# Tuning an antibody Fv against C. elegans vitellogenin-1

The starting design is an antibody Fv with no settled position on its target, a stretch of vitellogenin-1 (vit-1) from Caenorhabditis elegans. All structures here are computed, and every verdict on binding is a prediction from the modelled interface rather than a measurement.

Target: SVCKVQKNQIRTFDDVLYNTPLTTCYSLIAKDCSEEPTFAVLSKKTEKNSEEMIIKVIRGEQEIVAQLQNEEIRVKVDGKKILSEDYSAHQIERLGESDIVIELPEGEVRFDGYTIKTQLPSYSRKNQLCGLCGNNDDESTNEFYTSDNTETKDIEEFHRSYLLKNEECE

Starting Fv: VH: EVQLVQSGAEVKKPGSSVKVSCKASGGTFSSYYISWVRQAPGQGLEWMGGIIPIFGKANYAQKFQGRVTITADESTSTAYMELSSLRSEDTAVYYCARGPSYRTTFDYWGQGTLVTVSS VL: NFMLTQPHSVSESPGKTVTISCTRSSGSIASNFVQWYQQRPGSAPTTVIYEDYQRPSGVPDRFSGSIDSSSNSASLTISGLKTEDEADYYCQSYDSSNHYWVFGGGTKLTVL

Numbering is sequential along each chain and follows no antibody scheme. Each mutant is built from, and compared with, the best design so far, called the working design.

## The heavy-chain CDRs

The first mutant carries heavy-chain T28I, S31T, Y33A and G50V, and the set is predicted to be neutral. CDR-H1 becomes more hydrophobic, position 33 loses its ring and position 50 gains a branched side chain, but the Fv still has no dependable placement from which to read contacts. Despite the tie, this mutant becomes the working design.

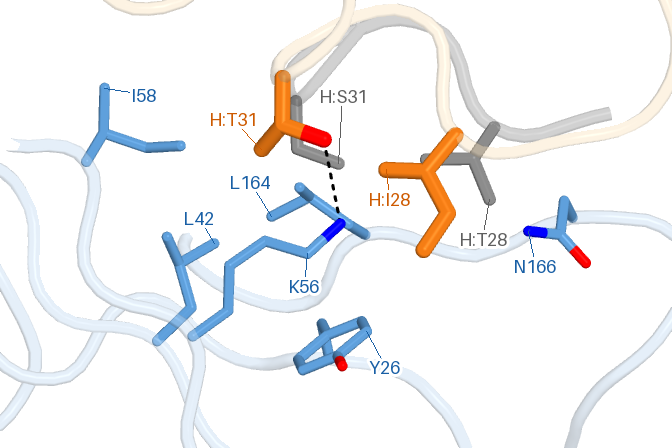
Heavy-chain T28I and S31T, with old side chains in gray, new ones in orange, and target residues including L42, K56, L164 and N166 in blue. In every panel, a dashed line is a polar contact in that particular model; only those that persist from model to model count as bonds in the text.

Heavy-chain I52Y, F55V, P100H and S101R together score as poorly as the working design. Moving the aromatic ring within CDR-H2 and putting larger polar side chains into CDR-H3 leaves the docking unresolved, and none of these is kept.

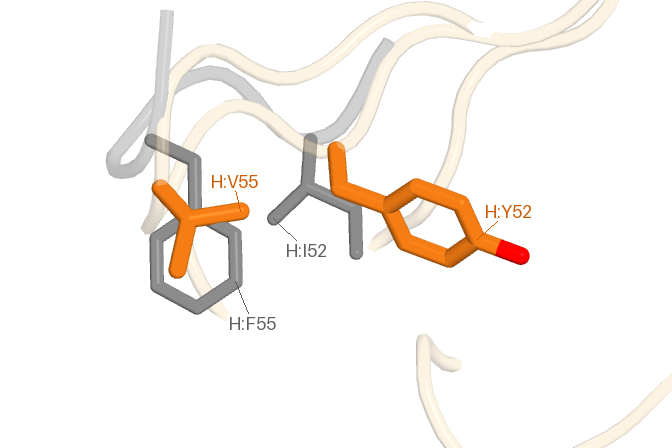
Heavy-chain F55V and I52Y, with the old binder laid onto the new pose and no target residue near enough to draw.

With heavy-chain I28T, T31D and N59K, the prediction is again unchanged. An acid in CDR-H1 and a base in CDR-H2 could in principle find charged partners, but no credible complex emerges, so the working design stays.

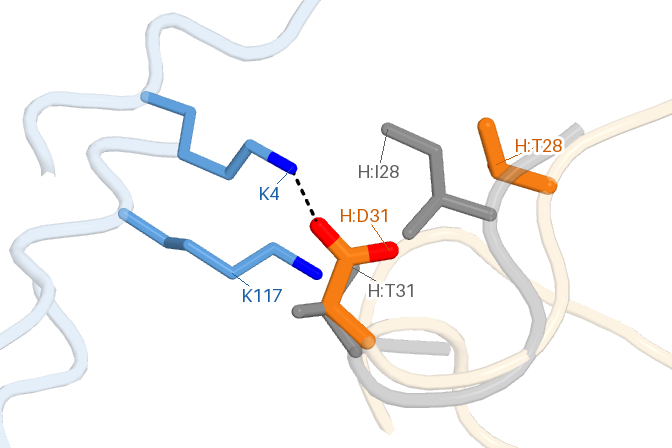
Heavy-chain T31D and I28T with target K4 and K117, the old binder laid onto the new pose.

Heavy-chain I28T, T31Y and S101G are also predicted to be neutral. With a large ring at position 31 and a more flexible CDR-H3, the Fv's position remains uncertain, and this set is dropped too.

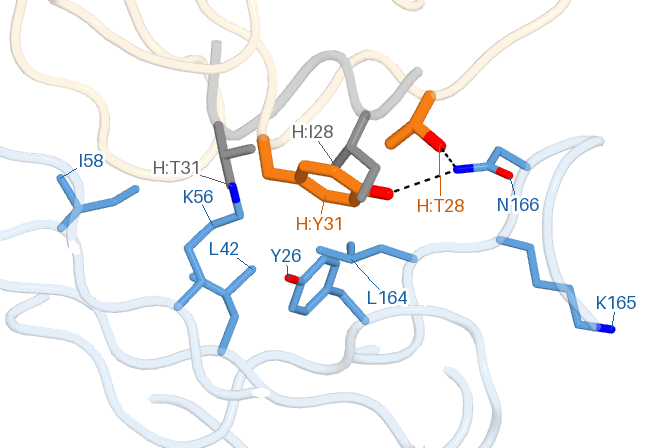
Heavy-chain T31Y and I28T with target residues including Y26, L42, K56 and L164.

## CDR-H1 and the light-chain loops

The next mutant combines heavy-chain I28T and T31S with light-chain N32D, F33Y and Y53D, and the modelled interface improves. There is now a pose worth interpreting. Heavy-chain T28 hydrogen-bonds to target N166, and the backbone of heavy-chain S31 to target K56. Light-chain Y33 rests against target K80, while light-chain D32 only grazes that lysine and light-chain D53 makes no lasting contact.

A tyrosine ring suits the long aliphatic stem of a lysine, and a nearby acid may complement its charge. The heavy-chain substitutions merely restore starting residues, which suggests that the light chain contributes, although no substitution is isolated. All five are carried forward.

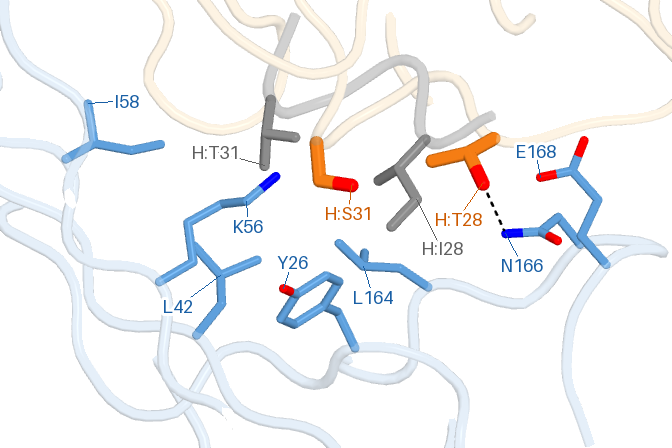
Heavy-chain T31S and I28T with target residues including K56, L164 and N166.

## CDR-H1 and CDR-H3 against the target's loops

Heavy-chain S30Y with R103Q is predicted to be strongly deleterious. In the working design, heavy-chain S30 lies against target L164, and heavy-chain R103 lies along target D78 and K80, close to the lysine's like charge. Glutamine would remove that repulsion, yet the mutant loses its defined pose. The arginine may be useful beside target D78, or tyrosine may be too large at position 30; the pair cannot distinguish these explanations, and both substitutions are discarded.

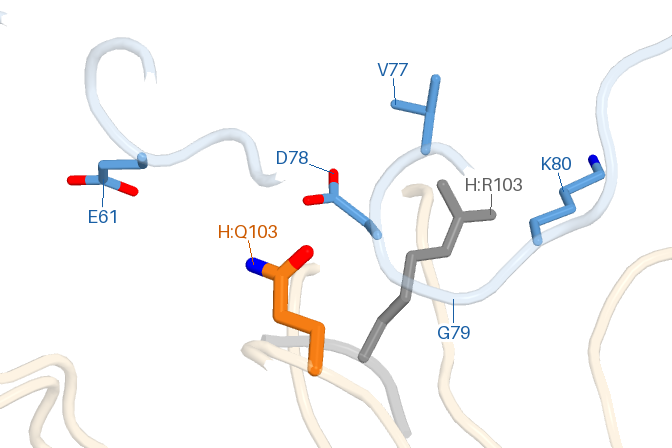
Heavy-chain R103Q with target residues including D78, G79 and K80.

The mutant with heavy-chain G26K, T28Y and T104N is expected to be a weaker binder. Beforehand, heavy-chain G26 brushes target E167 and E168, heavy-chain T28 bonds to target N166, and heavy-chain T104 sits against target G79. Afterwards the Fv cannot be placed reliably. A lysine near glutamates looks attractive, but these close approaches may need small side chains. The working design is unchanged.

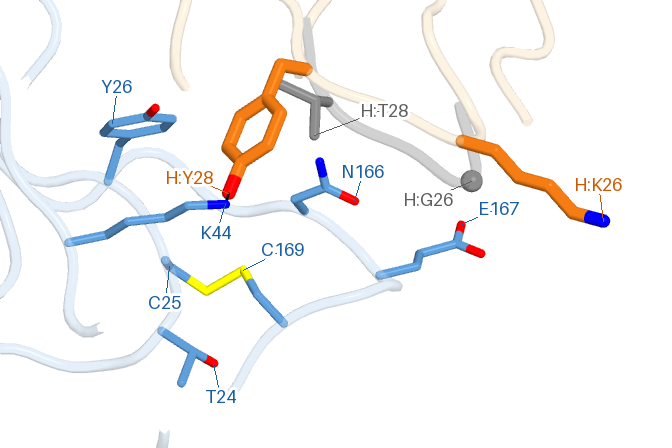
Heavy-chain T28Y and G26K with target residues including Y26, N166 and E167.

## The strand surface around target K56 and I58

Heavy-chain S31T, A33V, I52R and S101N, together with light-chain D53Y, are predicted to strengthen binding greatly. Where heavy-chain S31 offers a backbone hydrogen bond, T31 both bonds to target K56 and nestles against target L42 and K56, plausibly helped by its extra methyl group. Heavy-chain R52 keeps the isoleucine's contact with target I58 and adds a hydrogen bond to the backbone of target E61. Heavy-chain N101 stays against target D78 but gives up the serine's bonds to the backbone of target D78 and G79. Heavy-chain position 33 and light-chain position 53 have no persistent contact before or after.

The pose also shifts. The backbones of heavy-chain G26 and G27 now bond to target E167 and N166, respectively, and heavy-chain T28 trades its bond to target N166 for contact with target Y26. Heavy-chain I54 leaves target L28, and heavy-chain N59 leaves target E61. With so much moving, the gain belongs to the whole set, which enters the working design.

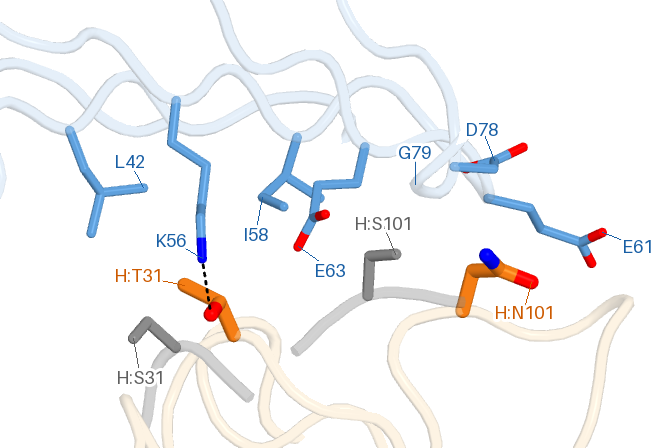
Heavy-chain S31T and S101N with target residues including L42, K56, D78 and G79.

Heavy-chain T31I plus T105A scores about level with the working design. The isoleucine gives up the threonine's contacts with target L42 and K56 and leans on target I58 and L164 instead, while position 105 has no stable contact either way. Heavy-chain T28 leaves target Y26 and bonds to target N166 and the L164 backbone, and heavy-chain N59 bonds to target E61. The backbone bonds from heavy-chain G26 and G27 disappear. Gains and losses appear to cancel, and the pair is not adopted.

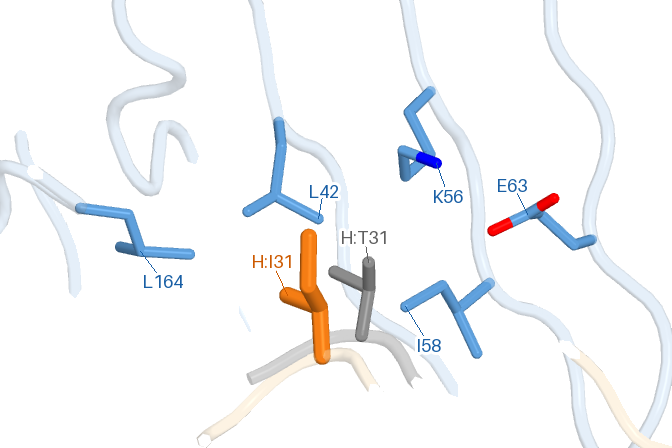
Heavy-chain T31I with target residues including L42, K56, I58 and L164.

## CDR-H2 and its neighboring loops

With heavy-chain F55W and N101H, the modelled interface deteriorates sharply. Heavy-chain F55 fits against a hydrophobic patch of target P37, F39 and I58, and tryptophan extends this to target K31 and A40. Heavy-chain H101 keeps the contact with target D78 and adds packing and hydrogen bonds at target E63 and the G79 backbone.

Those richer local contacts do not explain the drop. The cost may lie in CDR-H1, where heavy-chain G27 loses its bond to target N166, T28 leaves target Y26 and S30 leaves target L164, although T28 regains its bond to target N166. Perhaps the larger side chains disturb how the Fv sits. Neither is kept.

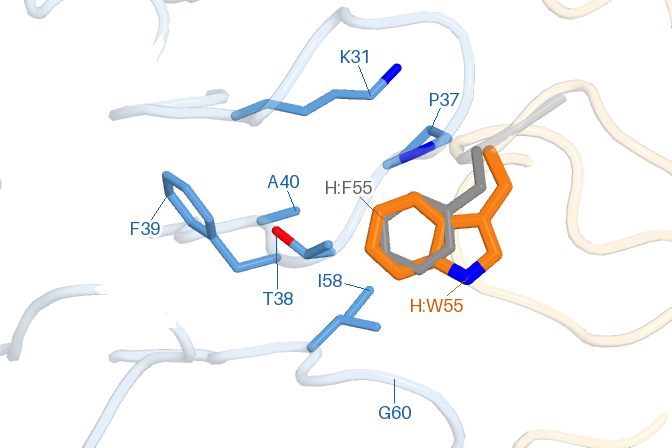
Heavy-chain F55W with target residues including K31, P37, F39, A40 and I58.

Heavy-chain R52Y, made alone, scores far below the working design. Arginine lies across target I58 and reaches the backbone of target E61, whereas the tyrosine mutant has no trustworthy pose. A likely reading is that this spot accommodates a slender, flexible side chain much better than a rigid ring. Heavy-chain R52 stays.

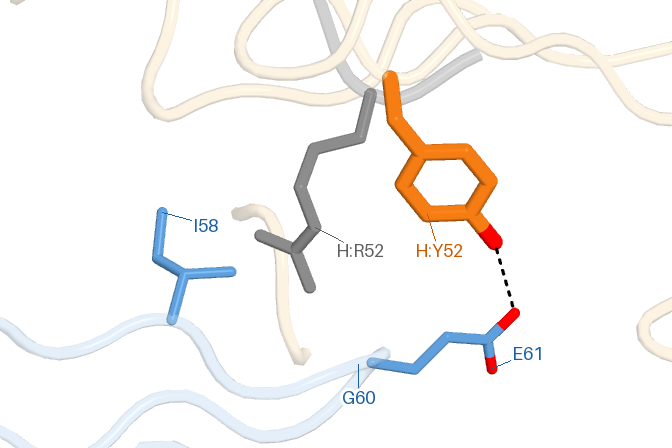
Heavy-chain R52Y with target I58, G60 and E61.

## The base of CDR-H3 and heavy-chain position 52

Heavy-chain G99S, another single substitution, is predicted to be beneficial. Neither residue contacts the target consistently, and heavy-chain T28 loses its contact with target Y26, so the contacts do not account for the gain. Serine restricts the backbone more than glycine and may steady CDR-H3. It joins the working design.

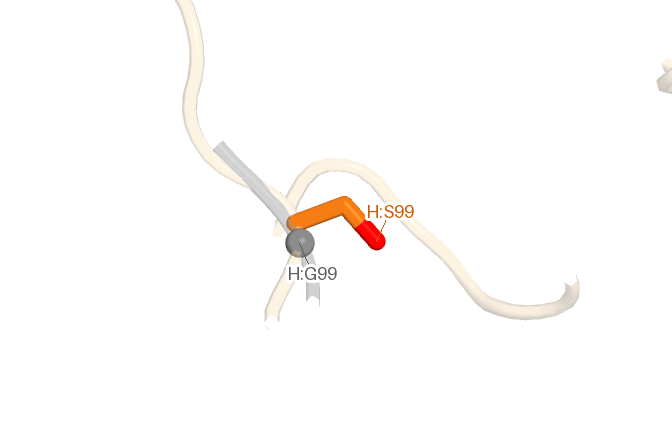
Heavy-chain G99S, with no target residue near enough to draw.

Combining heavy-chain R52I, S99G and T105Y is predicted to weaken binding severely. In the working design, heavy-chain R52 rests on target I58, while S99 and T105 have no regular target partner; the mutant has no well-defined placement. Undoing G99S probably costs something, but earlier designs dock with both heavy-chain I52 and G99. That casts suspicion on the bulky tyrosine at position 105, without isolating it. The set is dropped.

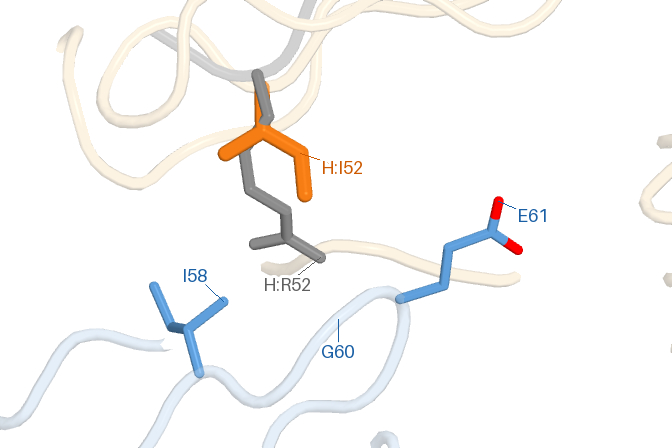
Heavy-chain R52I with target I58, G60 and E61.

Heavy-chain T31I, R52I and T105A score slightly below the working design. Heavy-chain I31 keeps the threonine's packing against target L42, K56 and I58 but lacks its hydrogen bond, and heavy-chain I52 only skims target I58. Target N166 bonds to heavy-chain T28 in place of G27, and heavy-chain R103 gains contact with target D78. Since T31I with T105A is roughly neutral in the earlier background, the shorter reach at position 52 is a plausible cause of the small loss. The working design is retained.

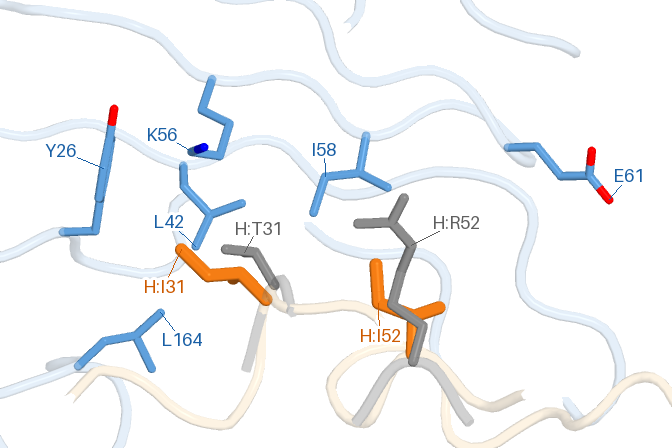
Heavy-chain T31I and R52I with target residues including L42, K56, I58 and E61.

## The whole interface

The best design overall is the one made by heavy-chain G99S. Relative to the start, it carries heavy-chain S31T, Y33V, G50V, I52R, G99S and S101N, plus light-chain N32D and F33Y. It is expected to be a far stronger binder than the starting Fv, though confidence in its modelled interface is only moderate.

Final Fv: VH: EVQLVQSGAEVKKPGSSVKVSCKASGGTFSTYVISWVRQAPGQGLEWMGVIRPIFGKANYAQKFQGRVTITADESTSTAYMELSSLRSEDTAVYYCARSPNYRTTFDYWGQGTLVTVSS VL: NFMLTQPHSVSESPGKTVTISCTRSSGSIASDYVQWYQQRPGSAPTTVIYEDYQRPSGVPDRFSGSIDSSSNSASLTISGLKTEDEADYYCQSYDSSNHYWVFGGGTKLTVL

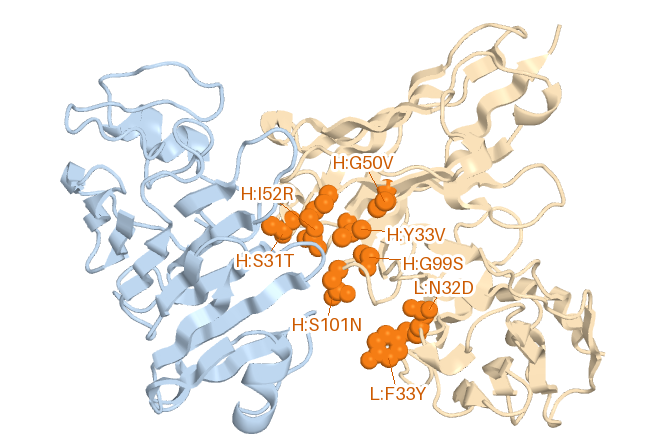
The final complex, with the target in pale blue, the binder in pale orange and side chains that differ from the start as orange spheres.

The predictions favor a binder that covers the target's hydrophobic strand surface. Heavy-chain position 31 suits a compact, branched side chain against target L42, K56 and I58, with threonine adding a hydrogen bond and isoleucine apparently tolerated. Position 52 does best with a long, flexible arginine over target I58. Hydrophobic heavy-chain I54 covers target A40 and L42, its backbone bonding to target K31, and heavy-chain F55 meets target P37, F39 and I58.

Around this core, the models favor polar partners for the target's loops. Heavy-chain K57 forms a salt bridge with target E36, and heavy-chain N101 bonds to the backbone of target D78. Target K80 takes a tyrosine and an acid, light-chain Y33 and E51. Target E61 lies against heavy-chain Y102 and hydrogen-bonds to light-chain Y94 and H99. Small CDR-H1 residues follow the target's C-terminal loop: heavy-chain G26 and G27 bond through their backbones to target E167 and N166, while heavy-chain T28 and S30 touch target L164. Behind the interface, serine is favored over glycine at heavy-chain position 99.

The clearest thing to avoid is tyrosine at heavy-chain position 52. Larger rings at heavy-chain positions 28, 30, 55, 101 and 105 are also suspect, though each appears only alongside other substitutions. On this surface, the predictions favor side chains that preserve the fit of all the loops over bulk that adds contacts in one place.